# Recognizing a polar surface on a winged helix-turn-helix regulator

A protein surface rich in charged and polar groups is already well served by water, and a binder must compensate for the water it displaces. The site considered here, on a bacterial winged helix-turn-helix transcriptional regulator, poses this problem across a patch of helices, strands and loops.

Target sequence: MTKSVGRLVSVLYRRNQVYLDAALKEYNLTASELAFIISLYKKDGISQEELSTRLAIDKAATANALRSLENKGYVSRTRNPRDRRANIIIITEYARRMEKGVRKQLRNWTNFLTEDIEEESVQTMFEVLEKMAKKVESIELCKKLGGHDE

Starting minibinder, 83 residues: QRRYSAEEADRLLTEIERILRDPGFSARAQLAAFQGGFYIYYLLKKTGKKALGREVADRMIAALESSPRYATWANVFRRPLPQ

The predicted pose of the binder on its target:
């Protein structure tokens, strides 16, 4: 039996999205919006383009998610004080007050997955996953793995 | 823990409502007014002042629905606060 990182990650990702859509209903957030709001909790005051690049999510999907989050009162787009032709994305006080509850829903998923796993194994899992995630952040991934150049 | 009397909340909300309804105020000023209104609402809910909290929420909803920029933010005050 051949182990596959791709298959296991895909299963975990799909089930996480189902969980998050349910768990975040009381926060008026979808699983797709969560990636953006979590990134902005860590650091806001950035452009839409910078956020799209940081998350590796295309510009159209990023614009749609930010429009939805803005309509819901989670983010505001304001003019960059250092460049009035550019907008920056900031989180609102509403979003800041929701952060603890939103992060708790994320922890609940991790706790569910790991509650019957030995603590040392869980720690190793996080270390390995972080290393793999960092490895694929390169913009030249396709070239390194023999992908096509267009 | 900050506590708001009904008279203090009324004075603050009157200024917030003025800012939210007038398109002559900047987006930054109207954002700050929204933030202030939500903070008052949040604290009243957290300290168990349900009737005053509901009053603040209703006034914020009306002001935001009249706002040139932020009508959809009224929904923040319609939804229950999560635990």
């Amino acid at each position: 039996m051949t182990k596959s990182v791709g298959r296991l990650v895909s299963v975990l990702y799909r089930r996480n999205q189902v969980y998050l859509d349910a768990a975040l209903k009381e926060y008026n957030l979808t699983a797709s919006e969560l990636a953006f709001i979590i990134s902005l909790y860590k650091k806001d005051g950035i452009s839409q383009e910078e956020l799209s690049t940081r998350l590796a999510i295309d510009k159209a999907a990023t614009a749609n998610a930010l429009r939805s989050l803005e309509n819901k009162g989670y983010v505001s787009r304001t003019r960059n004080p250092r460049d009035r032709r550019a907008n920056i994305i900031i989180i609102t006080e509403y979003a800041r007050r929701m952060e603890k509850g939103v992060r708790k829903q994320l922890r609940n998923w991790t706790n569910f997955l790991t509650e019957d796993i030995e603590e040392e194994s869980v720690q190793t899992m996080f270390e390995v996953l972080e290393k793999m995630a960092k490895k694929v952040e390169s913009i030249e991934l396709c070239k390194k793995l023999g992908g096509h150049d267009e | 823990q900050r506590r708001y009397s009904a008279e203090e909340a009324d004075r603050l909300l009157t200024e917030i409502e003025r800012i939210l309804r007038d398109p002559g105020f900047s987006a930054r000023a109207q954002l700050a007014a929204f933030q202030g209104g939500f903070y008052i609402y949040y604290l009243l809910k957290k300290t168990g002042k349900k009737a005053l909290g509901r009053e603040v929420a209703d006034r914020m909803i009306a002001a935001l629905e009249s706002s040139p920029r932020y009508a959809t933010w009224a929904n923040v005050f319609r939804r229950p606060l999560p635990q």

The binder meets the site with helix 2, helix 4 and its C-terminal loop. All structures and effects of substitution are computed predictions, not measurements. Each design alters the baseline, the best sequence so far. Target residues are labelled as such, and all others belong to the binder.

## 1. W73->F

In the presence of W73->F, predicted binding is enhanced. On helix 4, tryptophan lies against target G73 and S76 and hydrogen-bonds to the backbone of target E70. Phenylalanine gives up that bond and packs against target E70, G73 and T92. Nearby, Y70 gains a hydrogen bond to target S76, while T72 loses one to the backbone of target N71. The smaller ring may simply seat better, and F73 enters the baseline.

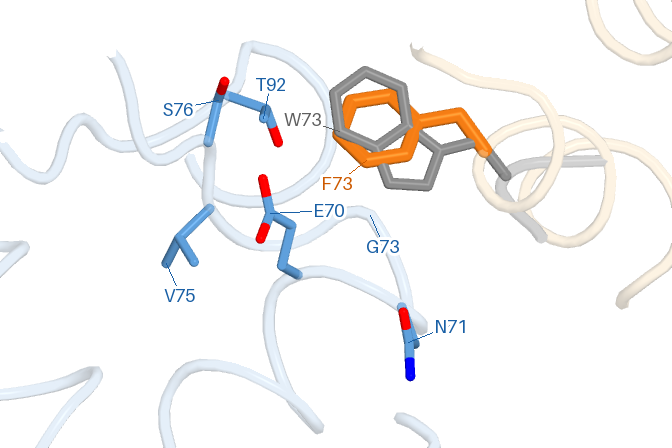
W73->F, with the old side chain gray, the new one orange, and target residues including E70, G73 and T92 blue. Dashes in these pictures mark polar contacts in a single prediction; only those that persist from model to model count as bonds in the text.

## 2. R28->M

All told, the R28->M variant is predicted to bind much as the baseline does. Arginine at this helix 2 position has no consistent partner. Methionine reaches target T78, but Y39 loses contact with target E93. The exchange brings no evident benefit, so R28 stays.

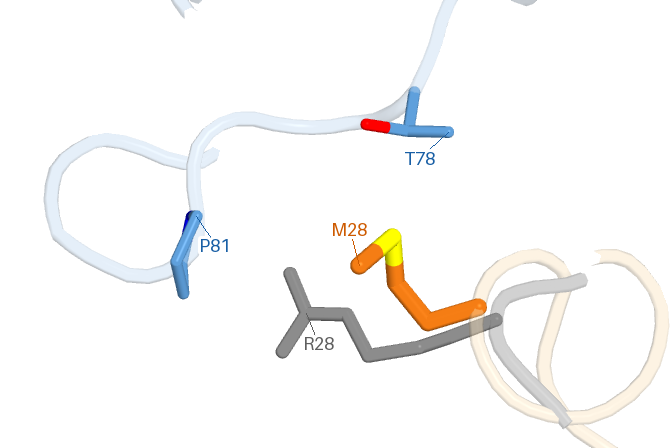
R28->M near target T78 and P81.

## 3. L31->Y

In terms of predicted binding, L31->Y is a large step backward. Leucine on helix 2 rests against target S76 and I90, whereas the tyrosine variant cannot be placed reliably on the target. A long ring with a polar tip may be hard to accommodate here. L31 is retained.

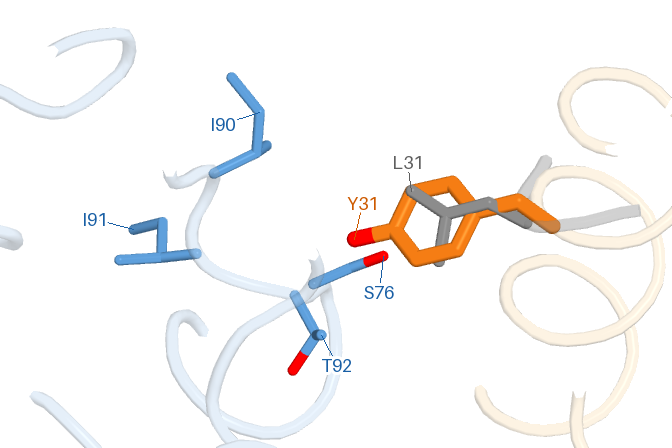
L31->Y beside target S76, I90 and T92.

## 4. T72->L

With T72->L, modelled binding is diminished. Both side chains touch target N71 from helix 4, although the variant loses the contact between Y39 and target E93. A purely hydrocarbon group is plausibly a poorer neighbour for the asparagine amide. The baseline keeps threonine.

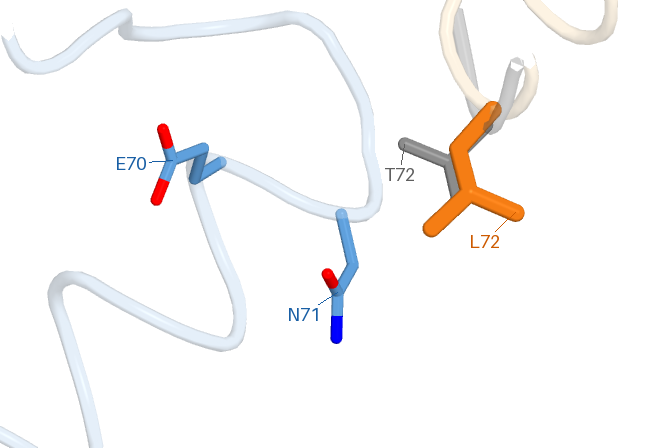
T72->L beside target E70 and N71.

## 5. T72->H

Overall, the T72->H variant is expected to bind about as well as the baseline. Histidine keeps the contact with target N71 and adds target E70. However, F73 parts from target E70, L31 parts from target I90, and Y70 loses its hydrogen bond to target S76. Gains and losses may cancel, and T72 remains.

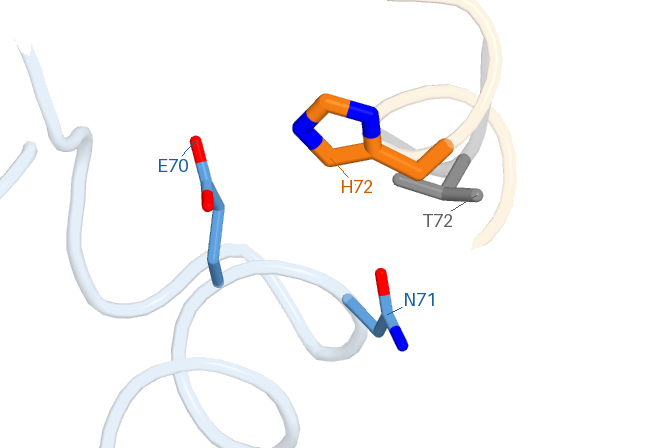
T72->H beside target E70 and N71.

## 6. F38->W

For predicted binding, F38->W is a major setback. Either ring packs from helix 2 against target E93, Y94 and R97. With tryptophan, Y39 loses contact with target E93, and R79 moves its hydrogen bond from the backbone of target K25 to that of target K72. These shifts suggest that the bulkier indole disturbs the binder's seating. F38 stays.

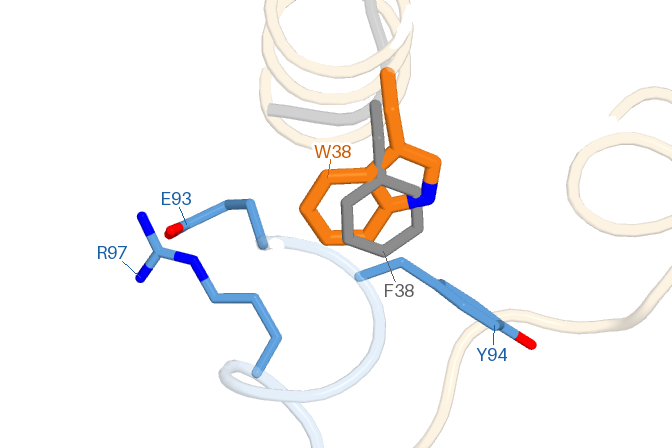
F38->W against target E93, Y94 and R97.

## 7. P82->N

In the presence of P82->N, computed binding is sharply diminished. Proline in the C-terminal loop nestles against target E26, Y27 and M98. With asparagine, no dependable bound arrangement emerges. A flexible amide probably replaces neither the apolar ring nor its restraint on the backbone, and P82 is kept.

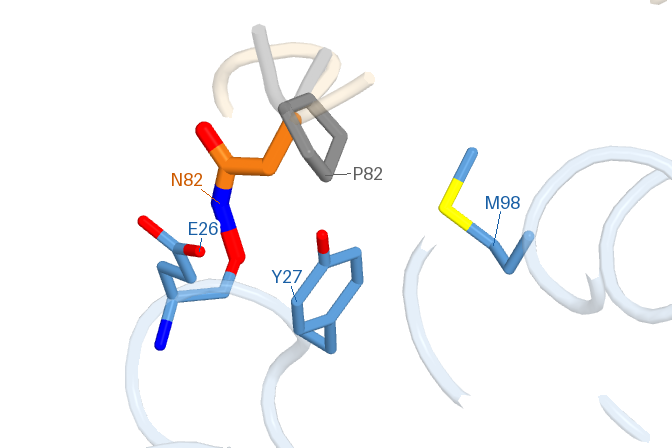
P82->N near target E26, Y27 and M98.

## 8. F34->D

All told, the F34->D variant is predicted to bind far more weakly. In the baseline, this helix 2 ring lies against target T92, while the variant's position on the target is uncertain. Aspartate removes packing surface and adds a charge that is presumably costly to take out of water. F34 remains.

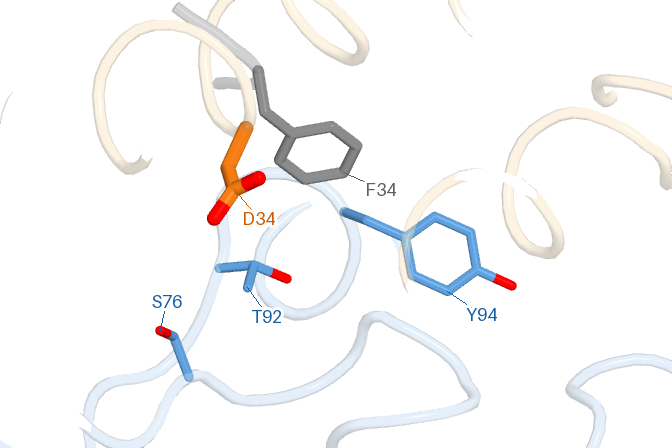
F34->D, with the variant laid onto the baseline pose, near target S76, T92 and Y94.

## 9. Y39->E

In terms of predicted binding, Y39->E improves on the baseline. Tyrosine on helix 2 packs against target E93 and R97. Glutamate forms a salt bridge with target R97 while still touching the like-charged target E93. The attraction apparently outweighs the repulsion, and E39 is carried forward with F73.

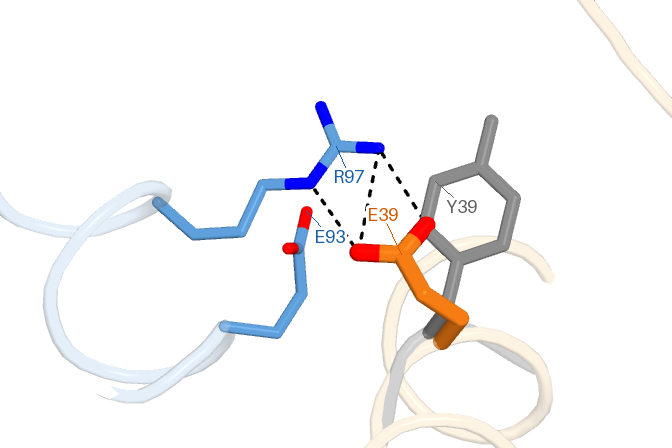
Y39->E beside target E93 and R97.

## 10. L31->K

With L31->K, modelled binding is greatly diminished. Leucine contacts target S76, but the lysine variant has no well-defined placement. As with tyrosine, a longer side chain with a polar end seems ill suited to this position. Leucine stays.

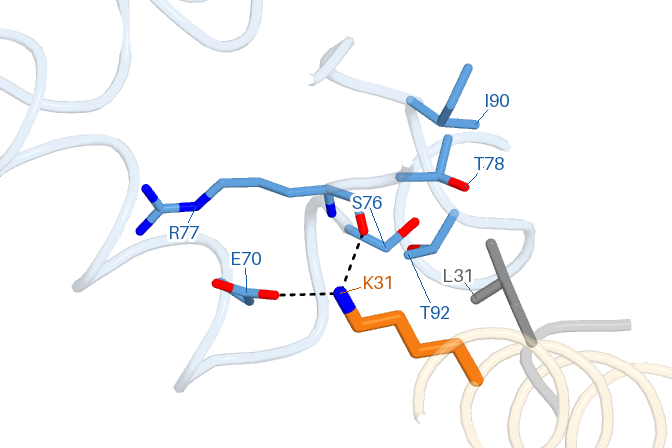
L31->K among target residues including S76, I90 and T92.

## 11. Q35->K

On balance, the Q35->K variant is expected to bind more weakly. Glutamine on helix 2 touches target T92 and E93 and hydrogen-bonds to the latter's backbone. Lysine retains only the packing against target E93, and F34 loses contact with target T92. A complementary charge seems unable to make up for the amide's hydrogen bond, so lysine is not adopted.

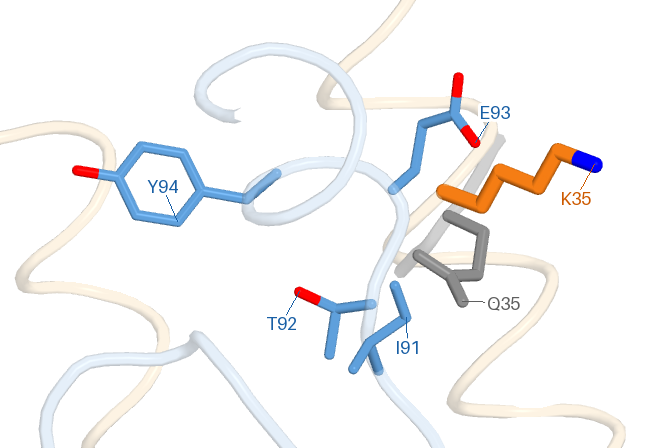
Q35->K near target T92, E93 and Y94.

## 12. E39->Q

For computed binding, E39->Q is a step backward. Glutamine is nearly the same shape as glutamate but neutral, and it holds neither the salt bridge with target R97 nor any other persistent contact. The comparison points to charge as the useful property of E39, which is retained.

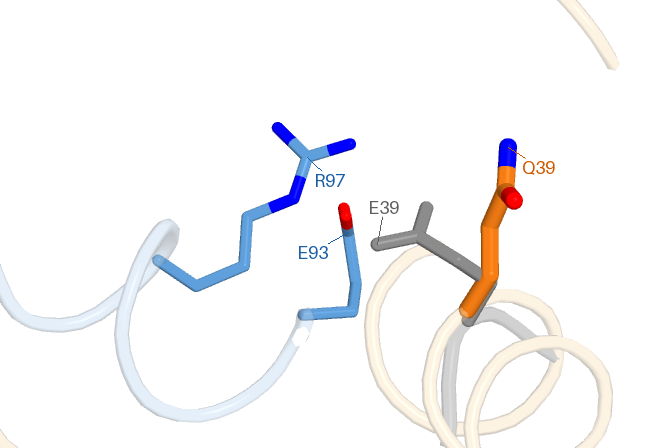
E39->Q beside target E93 and R97.

## 13. Q35->N

In the presence of Q35->N, predicted binding is enhanced. Asparagine gives up contact with target T92 but still touches target E93 and hydrogen-bonds to its backbone. F34 also gains contact with target Y94. The shorter amide may let helix 2 settle more favourably, and N35 joins E39 and F73 in the baseline.

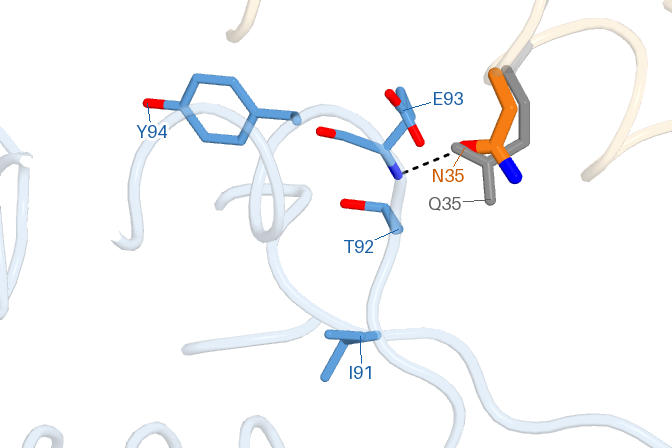
Q35->N near target T92, E93 and Y94.

## 14. L31->Y

Built on this baseline, the L31->Y variant is predicted to bind far more weakly. Leucine touches only target S76, whereas tyrosine also reaches target I90 and T92 and hydrogen-bonds to the backbone of target I91 and T92. Yet F34 loses contact with target Y94, and Y70 loses its bond to target S76. The ring may make room for itself at its neighbours' expense. L31 is kept.

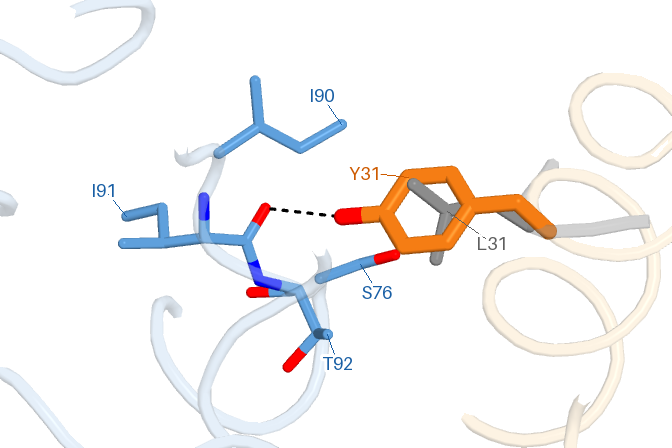
L31->Y beside target S76, I90, I91 and T92.

## 15. Q1->L

In terms of predicted binding, Q1->L is neither a gain nor a loss. Neither side chain engages the target consistently from the N-terminus, which probably explains the indifference. The baseline is unchanged.

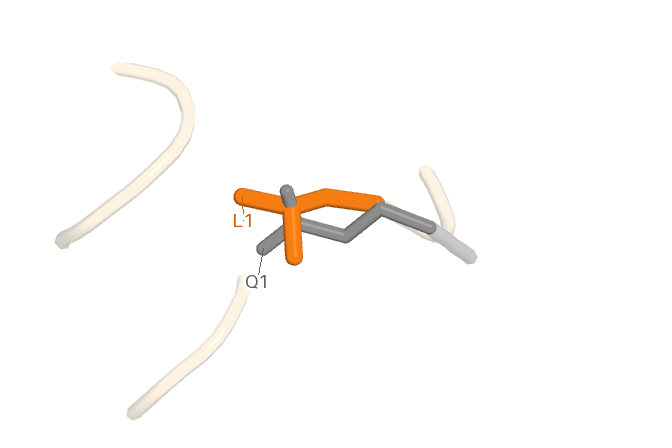
Q1->L, with no target residue close enough to be drawn.

## 16. R79->F

With R79->F, computed binding is diminished. From the C-terminal loop, arginine hydrogen-bonds to the backbone of target K25 and leans on target N28. The phenyl ring cannot donate that bond and finds no lasting contact in exchange, a likely reason for the decline. R79 stays.

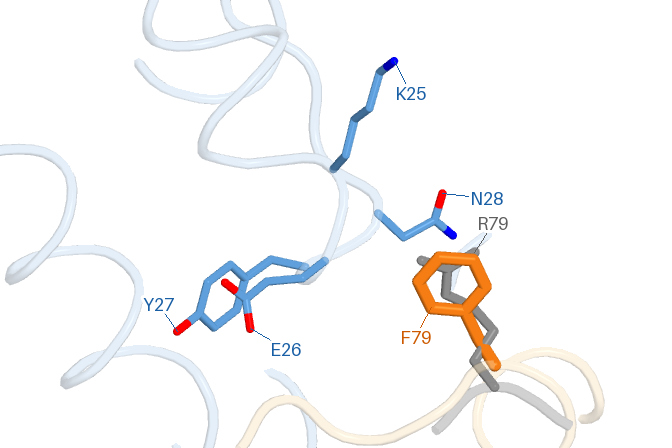
R79->F near target K25, E26, Y27 and N28.

## 17. L31->N

All told, the L31->N variant is expected to bind much more weakly. Leucine's packing against target S76 gives way to hydrogen bonds with that serine and the backbone of target R77. Meanwhile, Y70 loses its bond to target S76, and F73 parts from target T92. The new bonds probably fail to repay the lost packing and the dehydration of an amide. L31 remains.

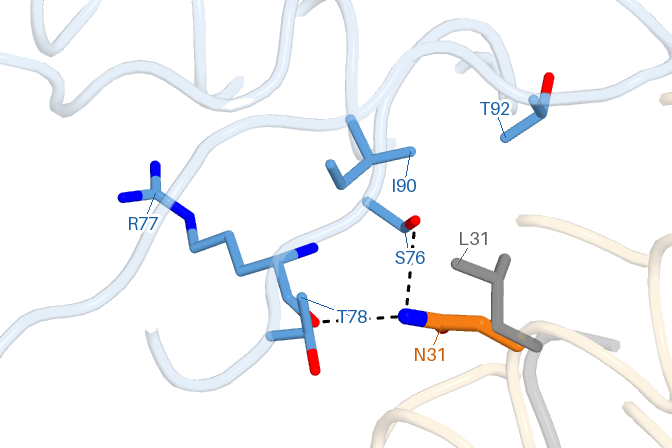
L31->N among target residues including S76, R77 and T92.

## 18. L43->S

For modelled binding, L43->S makes no appreciable difference. Leucine on helix 2 only grazes target R97, and serine has no regular partner, so there seems little to lose. The substitution is not carried forward.

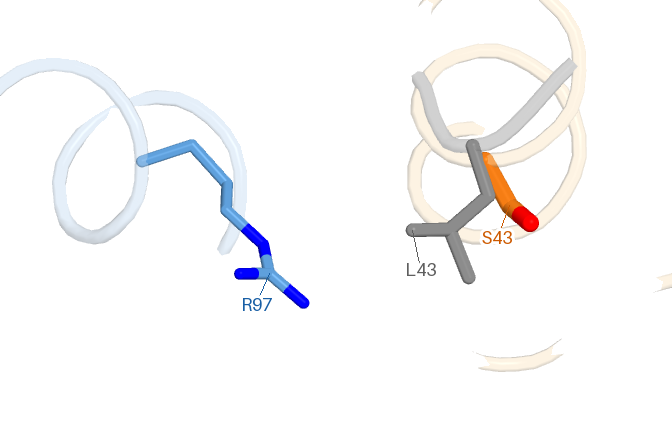
L43->S near target R97.

## What the target asks of a binder

The best design combines W73->F, Y39->E and Q35->N. It is predicted to bind far better than the starting sequence, through a confidently modelled interface.

Final sequence: QRRYSAEEADRLLTEIERILRDPGFSARAQLAAFNGGFEIYYLLKKTGKKALGREVADRMIAALESSPRYATFANVFRRPLPQ

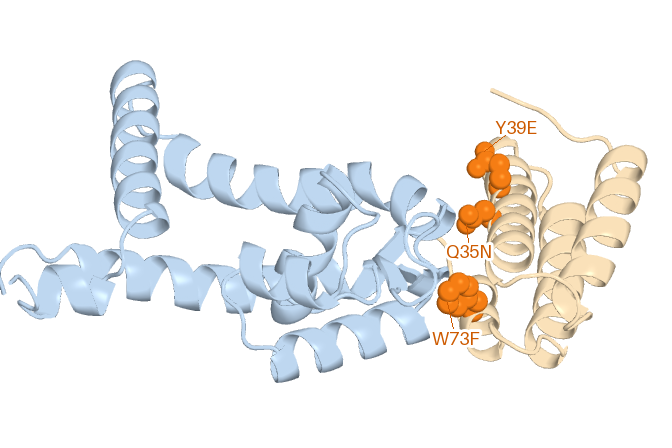
The final complex, with the target pale blue, the binder pale orange, and side chains that differ from the start as orange spheres.

The predictions favour apolar side chains of well-matched size: leucine at 31 against target S76, and phenylalanines at 34 and 38 against the patch formed by target T92, E93, Y94 and R97. Phenylalanine is also preferred at 73, over target G73, as is proline at 82, beside target Y27 and M98.

The favoured polar groups each have a definite partner. A short amide at 35 bonds to the backbone of target E93, a carboxylate at 39 pairs with target R97, and arginine at 79 reaches the backbone of target K25. Beside target N71, position 72 does better with threonine or histidine than with leucine. Positions 1, 28 and 43 are indifferent to the substitutions tried.

The predictions discourage tryptophan at 38 or 73, polar replacements at 31, 34 or 82, and loss of the polar pairings at 35, 39 or 79. Added hydrogen bonds are no assurance of better modelled binding when they come at the cost of neighbouring contacts.